# Reading a minibinder's interface with a phage ABA sandwich protein

Our target was a phage ABA sandwich domain-containing protein, possibly just one domain of it. The site combined a face of strands, neighboring helices and acidic loops, and the binder was a helical miniprotein of 94 residues.

Target: MSDRELIRLAAKAAGVNGPQVQGFDGMVIGNERDGHIFWNPLKDNGDALRLAVDLRMEVYHGEDEGAAVYASYTNPSRAAIAYMIEYYDDINNMGDPYAATRRAIVRAAAQIGENNGN

Starting binder: MITREEVRAKVEELKRFLDEDNLEEIAEILEEMGEILRELAREGKVSPRAEQNVHLAKENVVAASKNGKLSPLARESLDGEVRANRRRAERLRR

Predicted complex (target, then binder):
């Protein structure tokens, strides 16, 4: 799944509204009066942290399978489950544990958005 | 007592059933892997978290079976479990 689609689905889960413009995978938020801000939780640590907190995700850093990070969410009353693993050495993360953590959070949030969390 | 080869065999069964979209067999294999990971954790060879993670993966499959198929991201989640358990097997001694 592309980064653009992942961010779209994560935004859906978080209630982040705004267009995705040509050449930018993230969301553009705001209006002419207050200005525009850019939201991309794959690239911005603050956006990723807020996403994980707002969705009440668990983030776990494991070692059994090498350097990896997990993001998960369980809502028993809605049977909503999200669970993703990212590896530091994956090509998308280039050995950067912060990139892997952002990506785990975004992919788990996208899973929630894909299911539309009824 | 649990060997690298036993873990590898179970992981490759999971991968095969995932490729076949055989949701019932995937759920069964994840249950069996959970038991294996519990025993490995008792032996100090993997984190106790490993069984919890496989349980979450199984719950994804159960939810997907109510809808008749895995979503693309649920499939990516299970591919992640395949990779994780392949790596766990590599770290075990014979």
């Amino acid at each position: 799944m592309s980064d653009r689609e992942l961010i779209r689905l994560a935004a859906k889960a978080a209630g982040v509204n705004g267009p995705q413009v040509q050449g930018f995978d993230g969301m553009v938020i705001g209006n002419e009066r207050d200005g525009h801000i850019f939201w991309n939780p794959l690239k911005d640590n603050g956006d990723a942290l807020r996403l994980a907190v707002d969705l009440r995700m668990e983030v776990y850093h494991g070692e059994d399978e090498g350097a990896a990070v997990y993001a998960s969410y369980t809502n028993p009353s809605r049977a909503a489950i999200a669970y993703m693993i990212e590896y530091y050495d994956d090509i998308n993360n280039m050995g950067d544990p912060y990139a892997a953590t952002r990506r785990a959070i975004v992919r788990a949030a996208a899973q929630i958005g894909e299911n539309n969390g009824n | 007592m649990i060997t690298r080869e036993e873990v590898r065999a179970k992981v490759e069964e999971l991968k095969r059933f995932l490729d076949e979209d055989n949701l019932e067999e995937i759920a069964e294999i994840l249950e069996e892997m959970g038991e294996i990971l519990r025993e490995l954790a008792r032996e100090g060879k993997v984190s106790p978290r490993a069984e919890q993670n496989v349980h979450l993966a199984k719950e994804n499959v159960v939810a997907a079976s109510k809808n008749g198929k895995l979503s693309p991201l649920a499939r990516e989640s299970l591919d992640g479990e395949v990779r994780a358990n392949r790596r766990r097997a590599e770290r075990l001694r014979r």

Every structure and effect on binding here was a computed estimate, not a measurement. Each mutant was built on and compared with the best design so far, the reference.

## 1. L73A

We began with Leu73, in the binder's fourth helix, which nestled among the target's Met1, Met84, Ala110, Gln111 and Glu114. Predicted binding after L73A was far weaker, and no reliable complex emerged. Alanine presumably left this pocket underfilled.

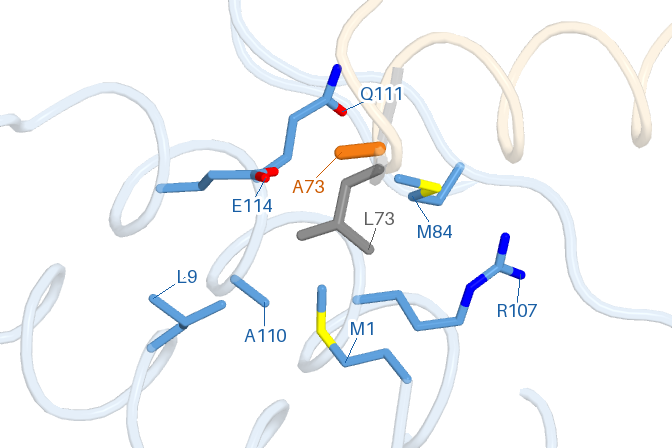
L73A (old side chain gray, new orange) is shown with target residues in blue, including Met84, Ala110 and Gln111. Each close-up shows one of several predicted models, with close polar atoms joined by dashes; a bond that most other predictions lack is treated as absent in the text.

## 2. V46N/S47R/E76Y

In a binder loop, Val46 grazed target Asp64 and Ser47 hydrogen-bonded to it through the backbone; Glu76, in helix four, paired with target Arg107. This mutant was predicted to bind less strongly. Asn46 made no lasting contact, Arg47 turned to target Tyr60, and Tyr76 reached target Glu86 but surrendered the salt bridge. Any of these could have contributed.

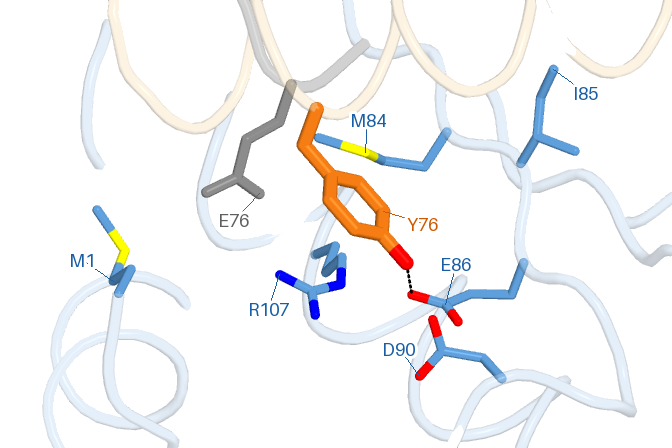
E76Y is shown with target Glu86 and Arg107.

## 3. N60E/E81R

The binder's Asn60, in helix three, brushed target Ile81, Tyr83 and Gln111, while its Glu81 hydrogen-bonded to Tyr83. With both replaced, the binder was predicted to engage less readily. Glu60 bonded to Gln111, but Arg81 only leaned on Tyr83, and helix three lost packing, perhaps the greater cost.

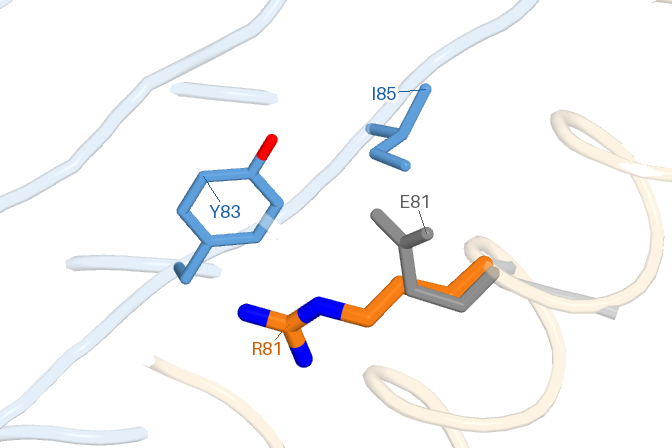
E81R is shown with target Tyr83 and Ile85.

## 4. L73E

Here the binder's pocket-filling Leu73 became glutamate. Computed affinity was far lower than the reference's, with no trustworthy pose. Burying a charge beside target Glu114 was probably costly.

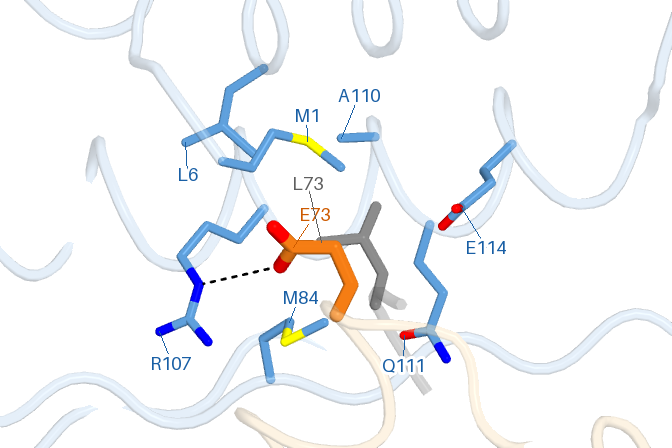
L73E is shown with target Met84, Ala110 and Glu114.

## 5. R83E

The binder's Arg83, in helix four, lay against target Tyr87 and formed salt bridges with Asp89 and Asp90. Given R83E, predicted binding rose, and this became the reference. Glutamate kept only the Tyr87 contact, while binder Asn53 gained hydrogen bonds to target Tyr70 and Tyr83. The binder may have settled differently, since the local contacts did not explain the gain.

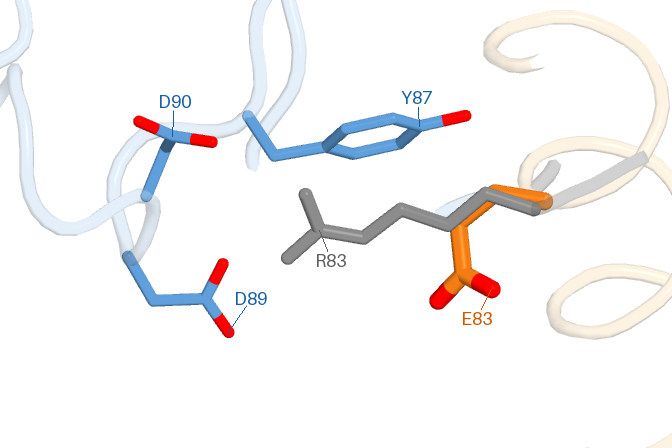
R83E is shown with target Tyr87, Asp89 and Asp90.

## 6. K45V/E81L/E83W

The binder's loop residue Lys45 skimmed target Asp64, its Glu81 bonded to target Tyr83, and its Glu83 rested on target Tyr87. Modelled binding afterwards was much weaker. Val45 lost touch; Leu81 and Trp83 packed on the respective tyrosines, but binder Asn53 and Asn60 lost hydrogen bonds. No single substitution could be blamed.

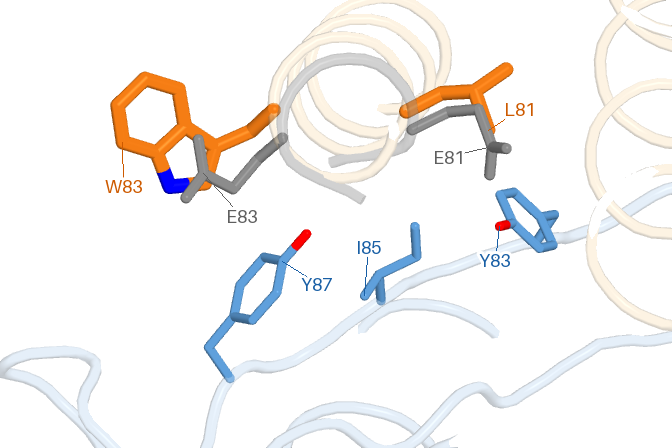
E81L/E83W is shown with target Tyr83, Ile85 and Tyr87.

## 7. S77I

The binder's Ser77, in helix four, hydrogen-bonded to the backbone of target Tyr83 and touched Met84. The S77I mutant was predicted to bind far less strongly. Isoleucine pressed on Tyr83 without that bond, and binder Ser71 let go of target Glu114. A branched side chain likely crowded the helix against the strand.

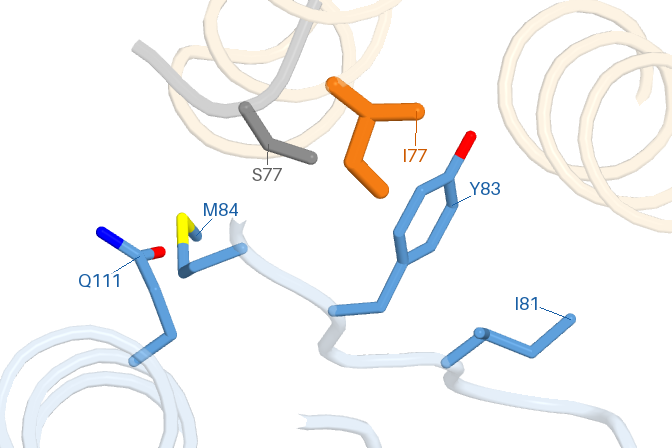
S77I is shown with target Tyr83 and Met84.

## 8. R49H/L73E

Arg49, in binder helix three, paired with target Glu58 and lay on Tyr60; binder Leu73 occupied its pocket. With both changed, the binder was expected to engage much less readily. No dependable pose formed, as with L73E alone, so histidine's effect remained unknown.

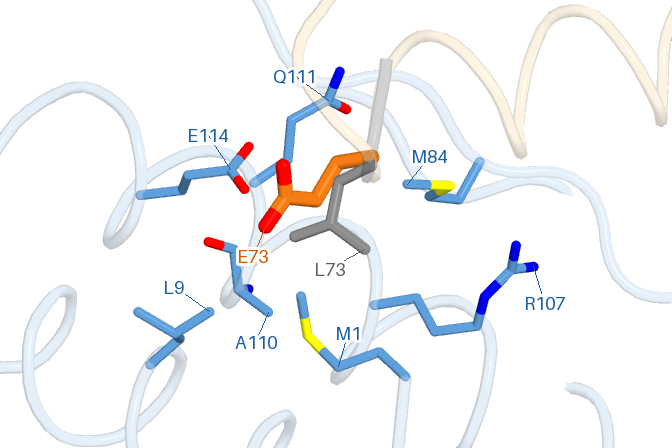
L73E, overlaid on the earlier design's pose, is shown with target Met84, Ala110 and Glu114.

## 9. Q52R/A63L

Neither Gln52 nor Ala63, both in binder helix three, made steady contact with the target. Predicted affinity for this mutant was higher, and both substitutions were carried forward. Arg52 formed a salt bridge with target Glu58, and Leu63 lightly touched target Ala79 and Asn115. The charge pair was a plausible cause, though never tested alone.

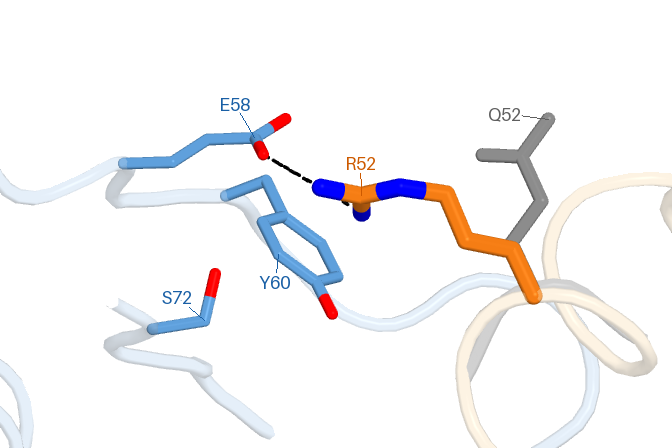
Q52R is shown with target Glu58, Tyr60 and Ser72.

## 10. S47P/E83K

The binder's Ser47 hydrogen-bonded to target Glu63 and Asp64, and its Glu83 lay on target Tyr87. Given these substitutions, computed binding dropped. Lys83 kept its contact, but Pro47 merely grazed target Tyr60. Proline, lacking both a hydroxyl and a backbone NH, probably loosened the hold on the acidic loop, although restoring a positive charge at 83 may also have hurt.

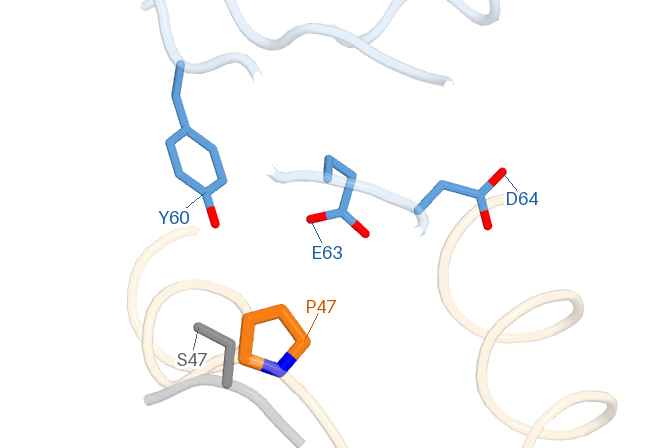
S47P is shown with target Tyr60, Glu63 and Asp64.

## 11. V46Q/L73W

The binder's Val46 now packed against target Asp64, and its Leu73 remained in the pocket. Predicted binding after the double substitution was far weaker. Yet Gln46 bonded to target Asp64 and Glu65, and Trp73 additionally reached target Leu6 and Leu9. Binder Ser47 and Asn53 lost hydrogen bonds, suggesting that the added bulk shifted the binder.

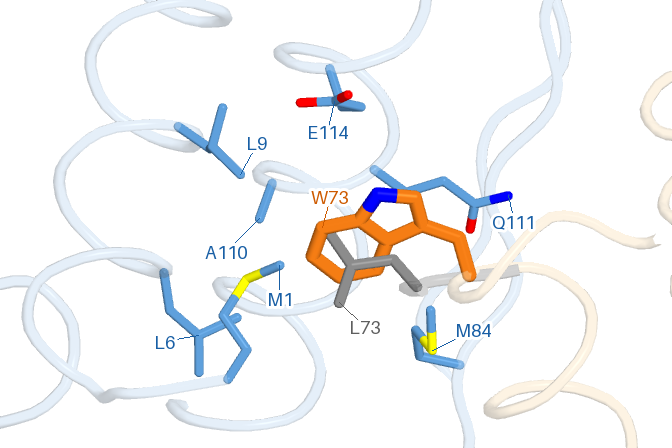
L73W is shown with target Leu6, Leu9 and Met84.

## 12. N67R/E76D/S77A

On the binder, Asn67 had no regular partner, Glu76 held target Met1 and Arg107, and Ser77 bonded to target Tyr83. This mutant was expected to bind about as strongly as the reference, which stayed. Arg67 brushed target Asn115, Asp76 preserved the salt bridge, and Ala77 packed on target Tyr83 and Met84. Smallness at 77 apparently mattered more than the hydroxyl.

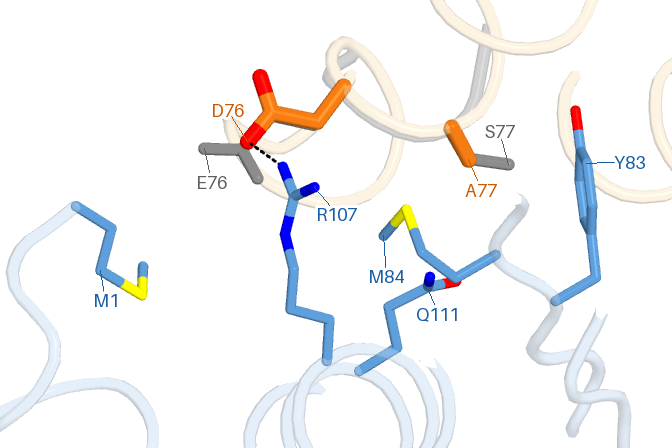
E76D/S77A is shown with target Tyr83, Met84 and Arg107.

## 13. S77A/G80S/E81L

Along binder helix four, Ser77 and Glu81 bonded to target Tyr83, and Gly80's backbone to target Tyr87. With all three replaced, the binder was predicted to engage more readily, and became the reference. Ala77 fitted against target Tyr83 and Met84, Ser80 added a hydrogen bond to the backbone of target Ile85, and Leu81 packed on that isoleucine. A closer fit to this strand likely helped, though the credit could not be divided.

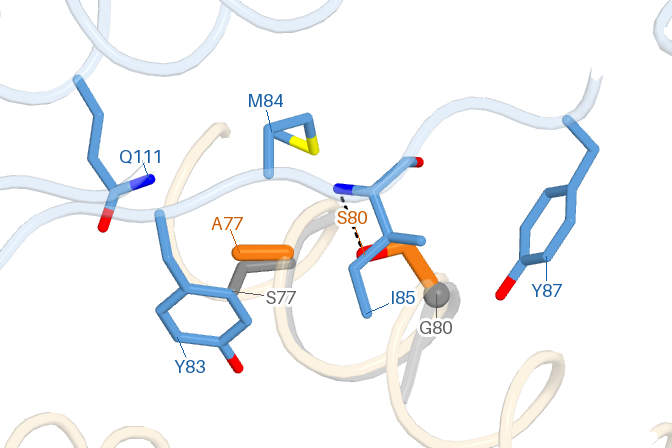
S77A/G80S is shown with target Tyr83, Met84, Ile85 and Tyr87.

## 14. L78V

The binder's Leu78, in helix four, met target Tyr83 through a backbone hydrogen bond. Modelled affinity with valine was similar, and the reference stood. The bond survived, presumably because it did not need leucine's side chain.

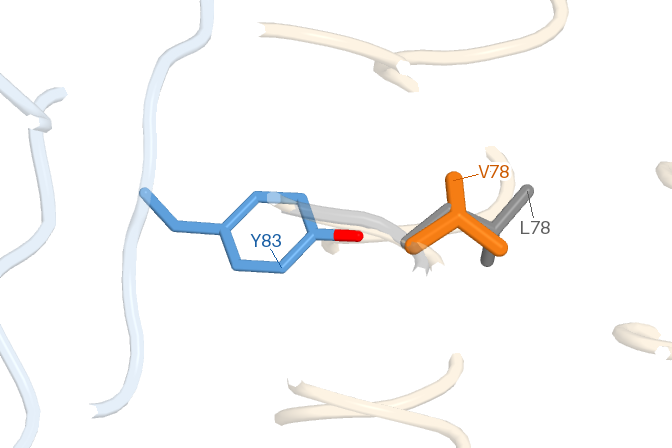
L78V is shown with target Tyr83.

## 15. L63V/L73E/L78V

The binder's Leu63 now packed on target Ala79 and Ile81, Leu73 filled the pocket, and Leu78 bonded to target Tyr83. Given these substitutions, predicted binding fell steeply, leaving no credible pose. L73E had done the same alone, making it the likely cause.

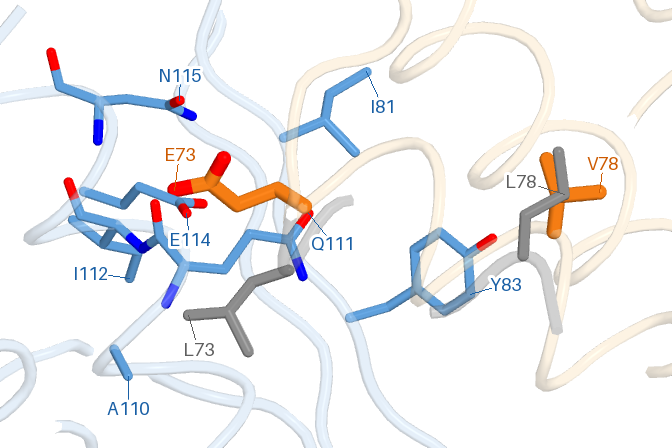
L73E/L78V, overlaid on the earlier design's pose, is shown with target Tyr83, Ala110 and Glu114.

## 16. L78N/S80L

The binder's Leu78 bonded to target Tyr83, and its Ser80 to target Ile85 and Tyr87. Computed binding after L78N/S80L was much weaker. Asn78 lost contact, Leu80 packed on Ile85 and Tyr87 but gave up the Ile85 hydrogen bond, and helix three lost packing. Leucine may have been too large, or asparagine may have unsettled the helix.

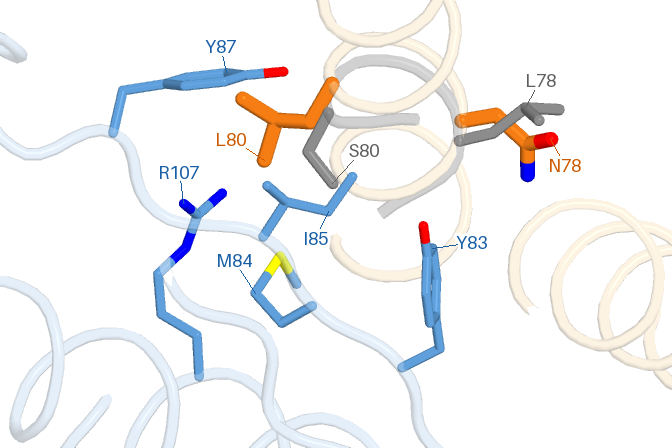
L78N/S80L is shown with target Tyr83, Ile85 and Tyr87.

## What this target wanted

The best design was mutant 13, carrying Q52R/A63L/S77A/G80S/E81L/R83E. It was predicted to bind far better than the start, with a confidently modelled interface.

Final binder: MITREEVRAKVEELKRFLDEDNLEEIAEILEEMGEILRELAREGKVSPRAERNVHLAKENVVLASKNGKLSPLAREALDSLVEANRRRAERLRR

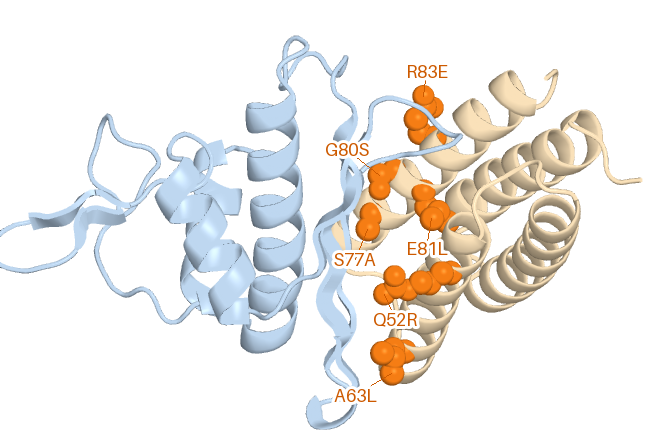
The final complex is shown with the target pale blue, the binder pale orange and the changed side chains as orange spheres.

Above all, the predictions favored leucine at binder position 73, in the pocket by target Ala110. Along the target strand from Tyr83 to Tyr87, they favored a small residue at binder position 77 and glutamate over arginine at 83, with Ser80 and Leu81 succeeding in combination with Ala77. Arg52, facing target Glu58, and Leu63, against target Ala79 and Ile81, were favored as a pair.

The best design also kept an acid at 76 for target Arg107, Ser47 and arginines at 87, 88 and 91 for the acidic loops, and asparagines at 53 and 60 against the target's tyrosines, though none was tested alone. The predictions argued against alanine or glutamate at 73 and isoleucine at 77, and less conclusively against tryptophan at 73, leucine at 80 and proline at 47.